Q: Which surface of the target does this 68-residue minibinder cover?

The target, a putative quinol monooxygenase from Marinococcus: MTVTIKAFLQAEPGKEEALRTELKKALAPSRAEAGCIEYVLYESEADDGVFIFSEQWKDEEAVQQHIQTKHYQAYRENTENLVVSREVYKLKPVE

The starting design: KYVLIEIDFKKRRLRLYVFEGKPEEIDEYGAIIFIEVALDPKSEVFRRNLRKMARIVEETIREELRKQ

In silico complex, binder last:
Amino acid sequence: MTVTIKAFLQAEPGKEEALRTELKKALAPSRAEAGCIEYVLYESEADDGVFIFSEQWKDEEAVQQHIQTKHYQAYRENTENLVVSREVYKLKPVE
Amino acid sequence: KYVLIEIDFKKRRLRLYVFEGKPEEIDEYGAIIFIEVALDPKSEVFRRNLRKMARIVEETIREELRKQ
């Protein structure tokens, strides 16, 4: 069963560019993981400093592998002081 | 469901986790909903997230009790 995740991040005021830079670093290595179906970074056109990861993984094991990678750990460590809030939703389609 | 609220005064974060069942580890990707916000009581972001967390907790309670 695939796993869909939406993660919403809001930058600390004044740290929007730094946050964008760190978030972009996670894109290529995450997309290269065998279990990754989709890994896309969006930024809000209306709210400066709002960023969204849209993720899809083959199964829960793939998600667990992802969070244990060095690139995931680095992204978390390097953005810890750049965000004022982070929200993560694990989702299923409405059918 | 299993709901956990964590206040980390050292990292200055308030966290809400909602899990489908009791978790083996407490981590955000194990939860179906995770919200983390900086502990800044004067911040509108903090106040907004606190209200959102309260609504999530209330709705979760209502939904689970309806199933009984």

A: It covers the target's strand from V84 to K90 and the neighboring helical surface, including V63, I67, Y72 and R76. The binder's third strand pairs with that target strand, while the preceding loop reaches toward the helices. Nothing here is measured: the structures are predicted, and each effect comes from comparing computed interfaces.

Q: With the starting design as the working design, what does D27->R do?

A: It ranks far worse. The binder's loop residue D27 only grazes the target's I67, and the variant cannot be placed reliably. A long, positive side chain may be unwelcome near the target's R76 and R86.

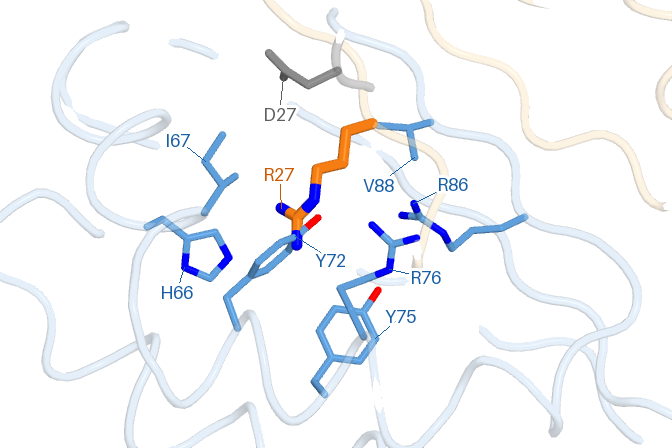
D27->R overlaid on the earlier pose near the target's I67, R76 and R86, with the old side chain gray, the new orange and target residues blue. The close-ups each come from a single predicted structure, whose polar contacts are dashed; the text counts only contacts that most of the models share.

Q: What about E36->Y + A38->T, in the third strand?

A: Predicted affinity falls sharply. The original residues make backbone hydrogen bonds with the target's R86 and V84, respectively, and A38 also rests against V84. No dependable pose emerges, and either edit could be responsible.

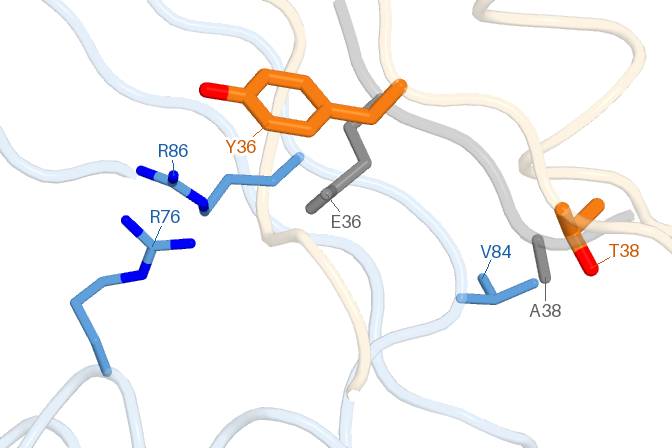
E36->Y + A38->T on the earlier pose, with the target's R76, V84 and R86.

Q: And E36->Q alone?

A: This too ranks far worse, with the binder's position uncertain. Glutamine could make the same backbone bonds and is similar in size, so the likely loss is negative charge near the target's R76 and R86.

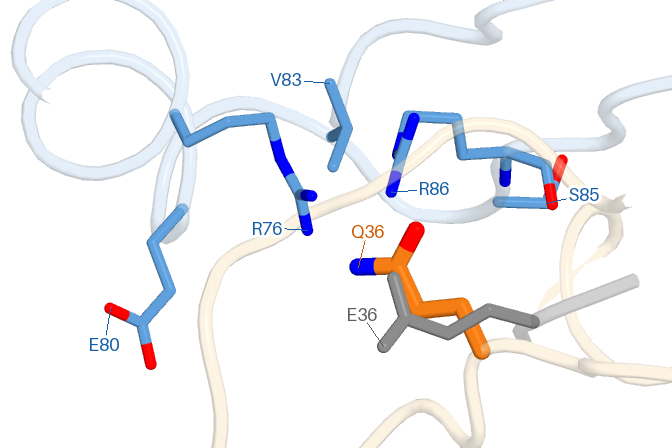
E36->Q on the earlier pose, with the target's R76 and R86.

Q: How does E36->F + R48->N fare?

A: It is far inferior by the score and has no settled pose. Binder position 36 again loses its charge, while the first helix gives up the arginine that hydrogen-bonds to the target's Q10. Their costs cannot be separated.

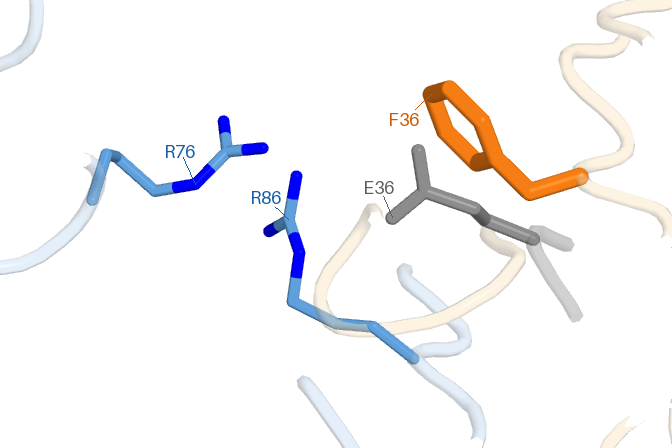
E36->F on the earlier pose, with the target's R76 and R86.

Q: What happens with K11->R + R13->E?

A: Predicted affinity is much lower, and the placement is unreliable. The binder's loop residue K11 just brushes the target's E80, while R13, in the second strand, hydrogen-bonds to the backbone of the target's E80 and V83. Glutamate cannot donate such bonds and may repel E80.

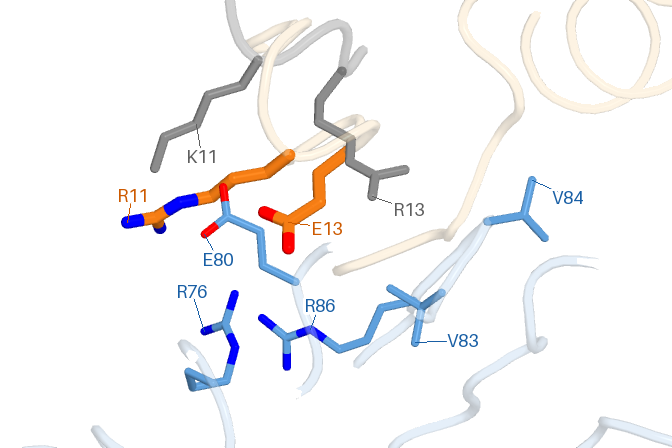
K11->R + R13->E on the earlier pose, with the target's E80 and V83.

Q: What does V37->N do?

A: It is expected to hurt. The binder's V37 lies against the target's S85, and the variant yields no trustworthy pose. Asparagine is more polar and suits strands less well than valine, which may loosen the pairing.

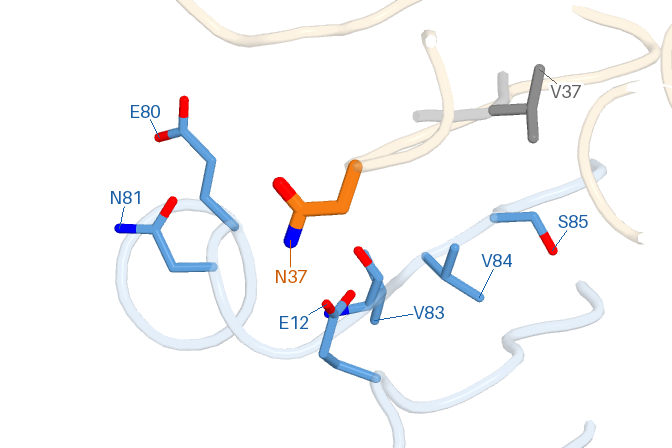
V37->N on the earlier pose, with the target's V84 and S85.

Q: And K11->Q + R13->E?

A: The pair ranks far worse, again without a clear placement. Two different residues at binder position 11 give the same result, which points toward the shared loss of R13 and its bonds to the target's backbone, though R13->E is never tested alone.

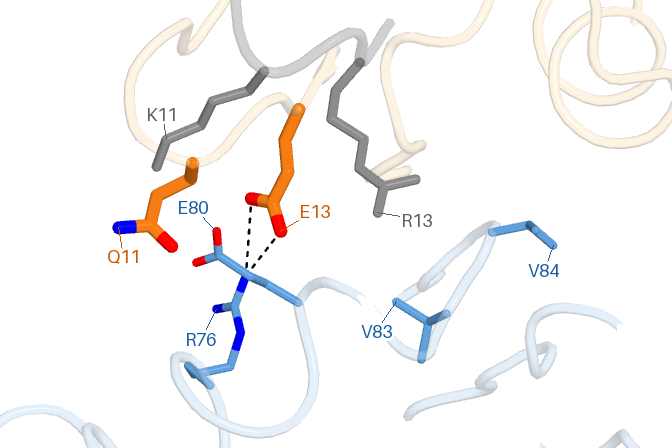
K11->Q + R13->E, with the target's E80 and V83.

Q: What about Y29->N + G30->Y, in the loop?

A: Predicted affinity drops steeply, and the pose is uncertain. The binder's Y29 nestles among the target's I5, V63, I67, Y72 and V88 and hydrogen-bonds to its E55, while G30 skims the target's K90. Asparagine may be too small and polar for that pocket, or the loop may need glycine's flexibility.

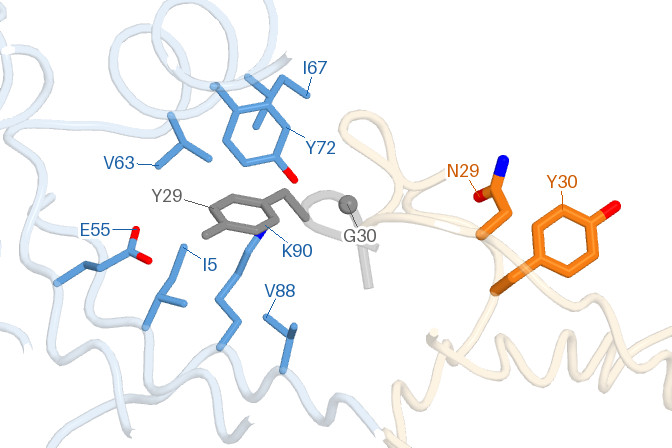
Y29->N + G30->Y on the earlier pose, with the target's V63, I67, Y72 and K90.

Q: How does F34->I + E36->Q compare?

A: It is far inferior by the score, with no reliable pose. The binder's F34 pairs with the backbone of the target's V88 and leans on its side chain. Since E36->Q alone ranks far worse, this trial says little about isoleucine.

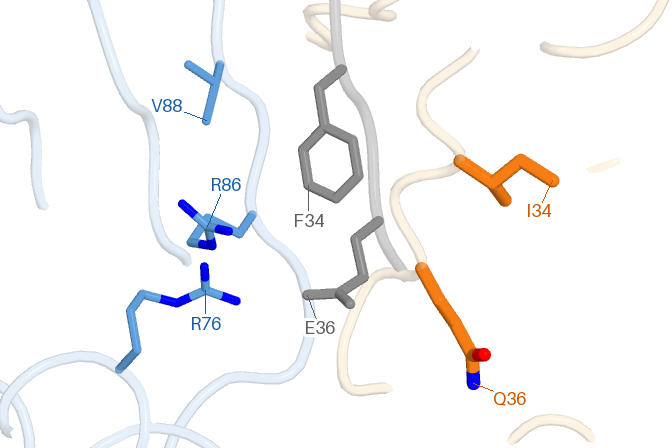
F34->I + E36->Q on the earlier pose, with the target's R76, R86 and V88.

Q: What does A38->G do?

A: It is expected to hurt badly, and the binder is no longer placed with confidence. Glycine removes the methyl group touching the target's V84 and makes the backbone more flexible, which could fray this end of the strand.

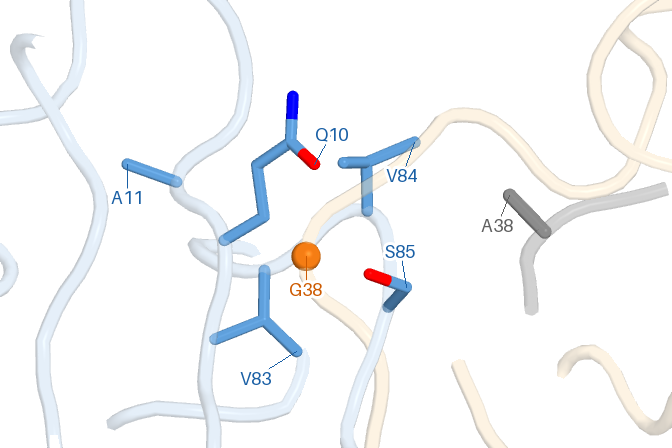
A38->G on the earlier pose, with the target's V83, V84 and S85.

Q: And I33->L + A38->K?

A: Predicted affinity rises, so this becomes the working design. The binder's L33 touches the target's Y89 as isoleucine does, and K38 keeps the contacts with the target's V84 while adding a salt bridge to its E12. Elsewhere, D27 settles against the target's I67, E36 forms a salt bridge with the target's R86, and K52 hydrogen-bonds to Y89. Neither edit can take sole credit.

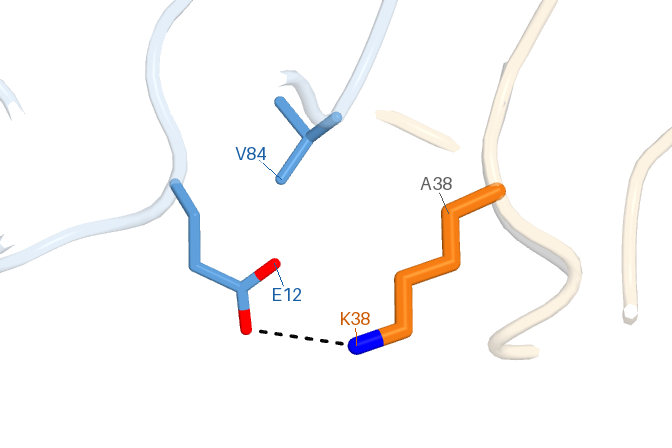
A38->K, with the target's E12 and V84.

Q: What does G30->N + E36->Y do from there?

A: It ranks far worse and leaves the pose in doubt. The binder's G30 only brushes the target's Q64 and K90, but E36 in the working design has salt bridges to the target's R76 and R86. Tyrosine cannot form those, though losing the glycine may also matter.

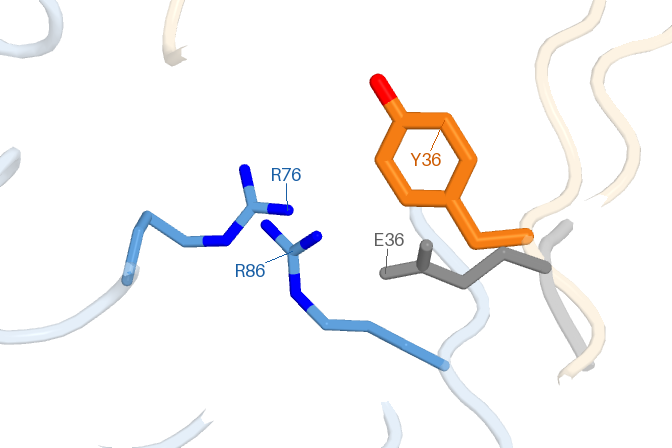
E36->Y on the earlier pose, with the target's R76 and R86.

Q: What about Y29->L?

A: Predicted affinity is about unchanged, and the working design stays. Leucine keeps contact with the target's V63, I67 and Y72 and the backbone bond to its K90, but no longer reaches its I5, E55 or V88. Covering the nearer hydrophobic residues appears to be enough.

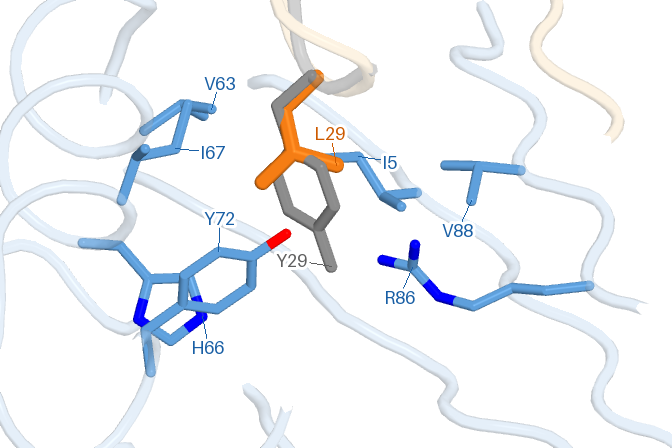
Y29->L, with the target's V63, I67 and Y72.

Q: How does F34->W + K52->Y fare?

A: It is inferior by the score. The binder's W34 retains the contacts with the target's V88. In the first helix, Y52 keeps the hydrogen bond to the target's Y89 but loses lysine's salt bridge to its E87, and E36 loses its bridge to the target's R86. Those two lost charge pairs are a plausible cause.

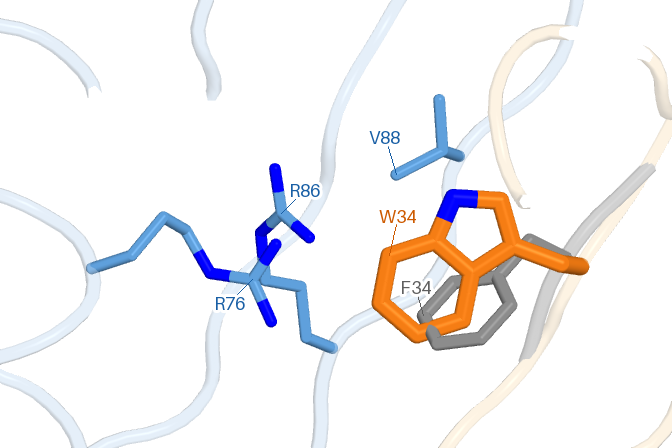
F34->W, with the target's R86 and V88.

Q: And F34->M + K38->E?

A: The pair ranks about level and is not carried forward. The binder's M34 preserves the contacts with the target's V88, and E38 those with its V84, although E38 now puts a like charge beside the target's E12. That bridge may therefore matter little, unless methionine offsets its loss.

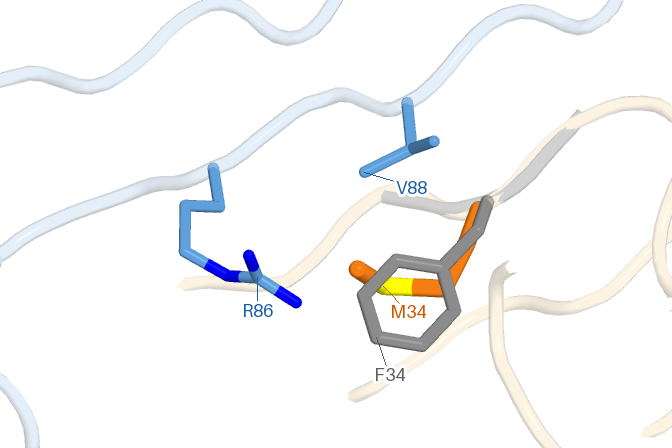
F34->M, with the target's R86 and V88.

Q: What does I32->V do?

A: Predicted affinity holds roughly steady, so I32 stays. This binder strand position meets the target's K90 through backbone hydrogen bonding, which valine supplies equally well.

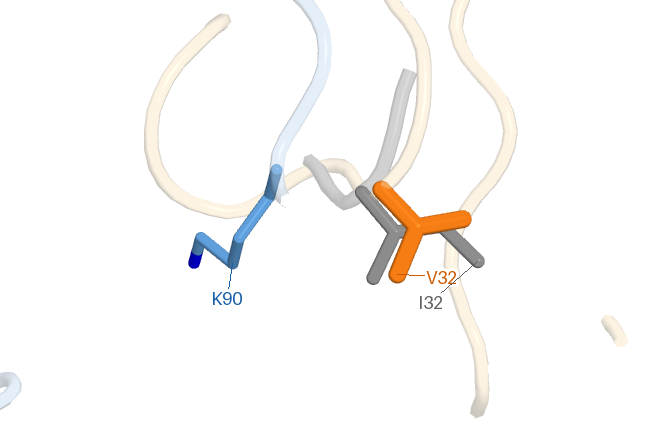
I32->V, with the target's K90.

Q: What about N49->Q, in the first helix?

A: It ranks better and joins the working design. The binder's N49 scarcely reaches the target's S85 and E87, whereas glutamine, one carbon longer, hydrogen-bonds to both. E36 also gains a backbone bond to the target's S85. The extra reach seems to anchor the helix to the target's strand.

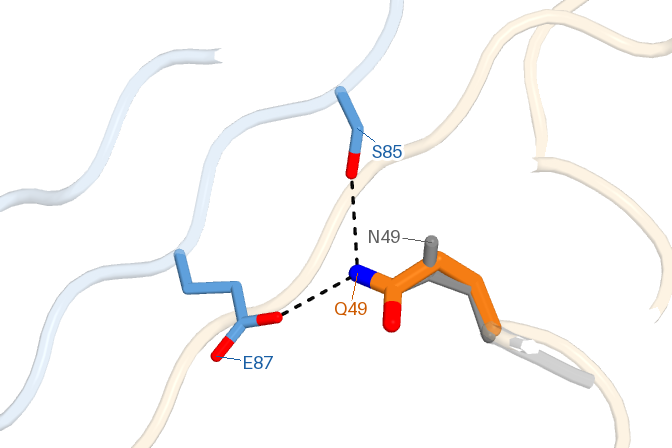
N49->Q, with the target's S85 and E87.

Q: How does L33->Y + F34->V compare?

A: Predicted affinity is lower. The binder's Y33 stays against the target's Y89 and adds a hydrogen bond to its E87, but V34 keeps only the backbone pairing with the target's V88. In the loop, D27 loses contact with the target's I67, and Y29 with its E55 and V88. The lost packing may outweigh the new bond.

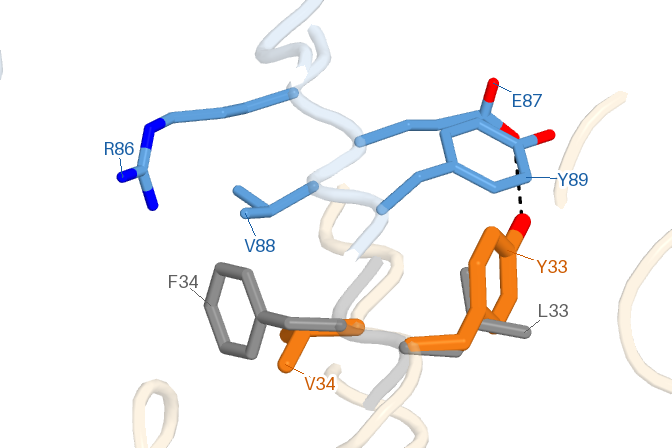
L33->Y + F34->V, with the target's E87, V88 and Y89.

Q: And D27->N + Y29->L?

A: This is superior by the score, and both edits are kept. The binder's N27 still touches the target's I67 and adds a hydrogen bond to its Q64, while L29 makes the same reduced set of contacts as before. K11 gains a salt bridge to the target's E80, and R13 regains its bonds to the backbone of E80 and V83, although E36 and V37 lose packing against the target's R86 and S85. Since Y29->L alone changes little in the earlier working design, N27 is the likelier contributor, but it is never isolated.

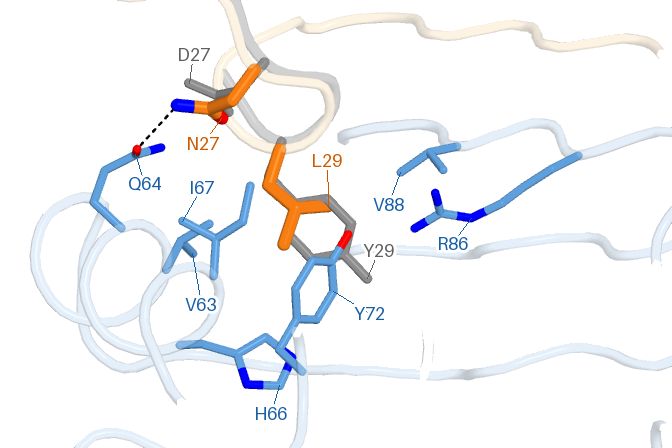
D27->N + Y29->L, with the target's V63, Q64, I67 and Y72.

Q: Which design is best overall?

A: The one carrying D27->N + Y29->L + I33->L + A38->K + N49->Q. It ranks far better than the start and has a confidently predicted interface, though real binding is unknown.

Its sequence: KYVLIEIDFKKRRLRLYVFEGKPEEINELGAILFIEVKLDPKSEVFRRQLRKMARIVEETIREELRKQ

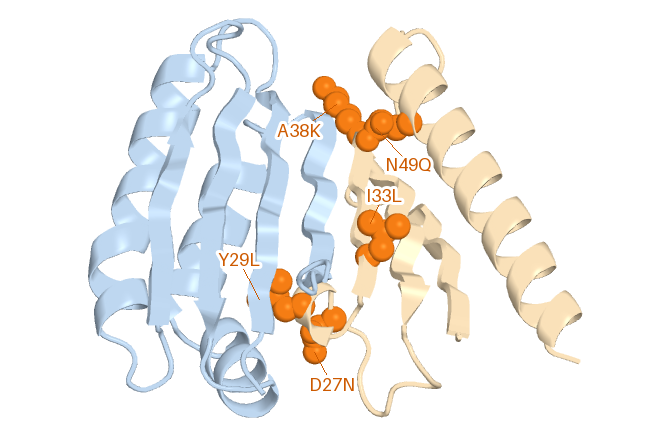
The final complex, with the target pale blue, the binder pale orange and side chains that differ from the start as orange spheres.

Q: What does this target want from a binder?

A: The predictions favor a firm strand, binder positions 32 to 38, paired with the target's V84 to K90. The clearest side-chain preference is glutamate at 36, near the target's R76 and R86. They also favor valine over asparagine at 37, a side chain at 38 to cover the target's V84, and phenylalanine or perhaps methionine at 34 against its V88.

Around that strand, they favor leucine or tyrosine at binder position 29 for the hydrophobic pocket, glutamine at 49 for the target's S85 and E87 and, less certainly, asparagine at 27, arginine at 13 and lysine at 52. They argue against removing the charge at 36, arginine at 27, glycine at 38 and, probably, an acid at 13.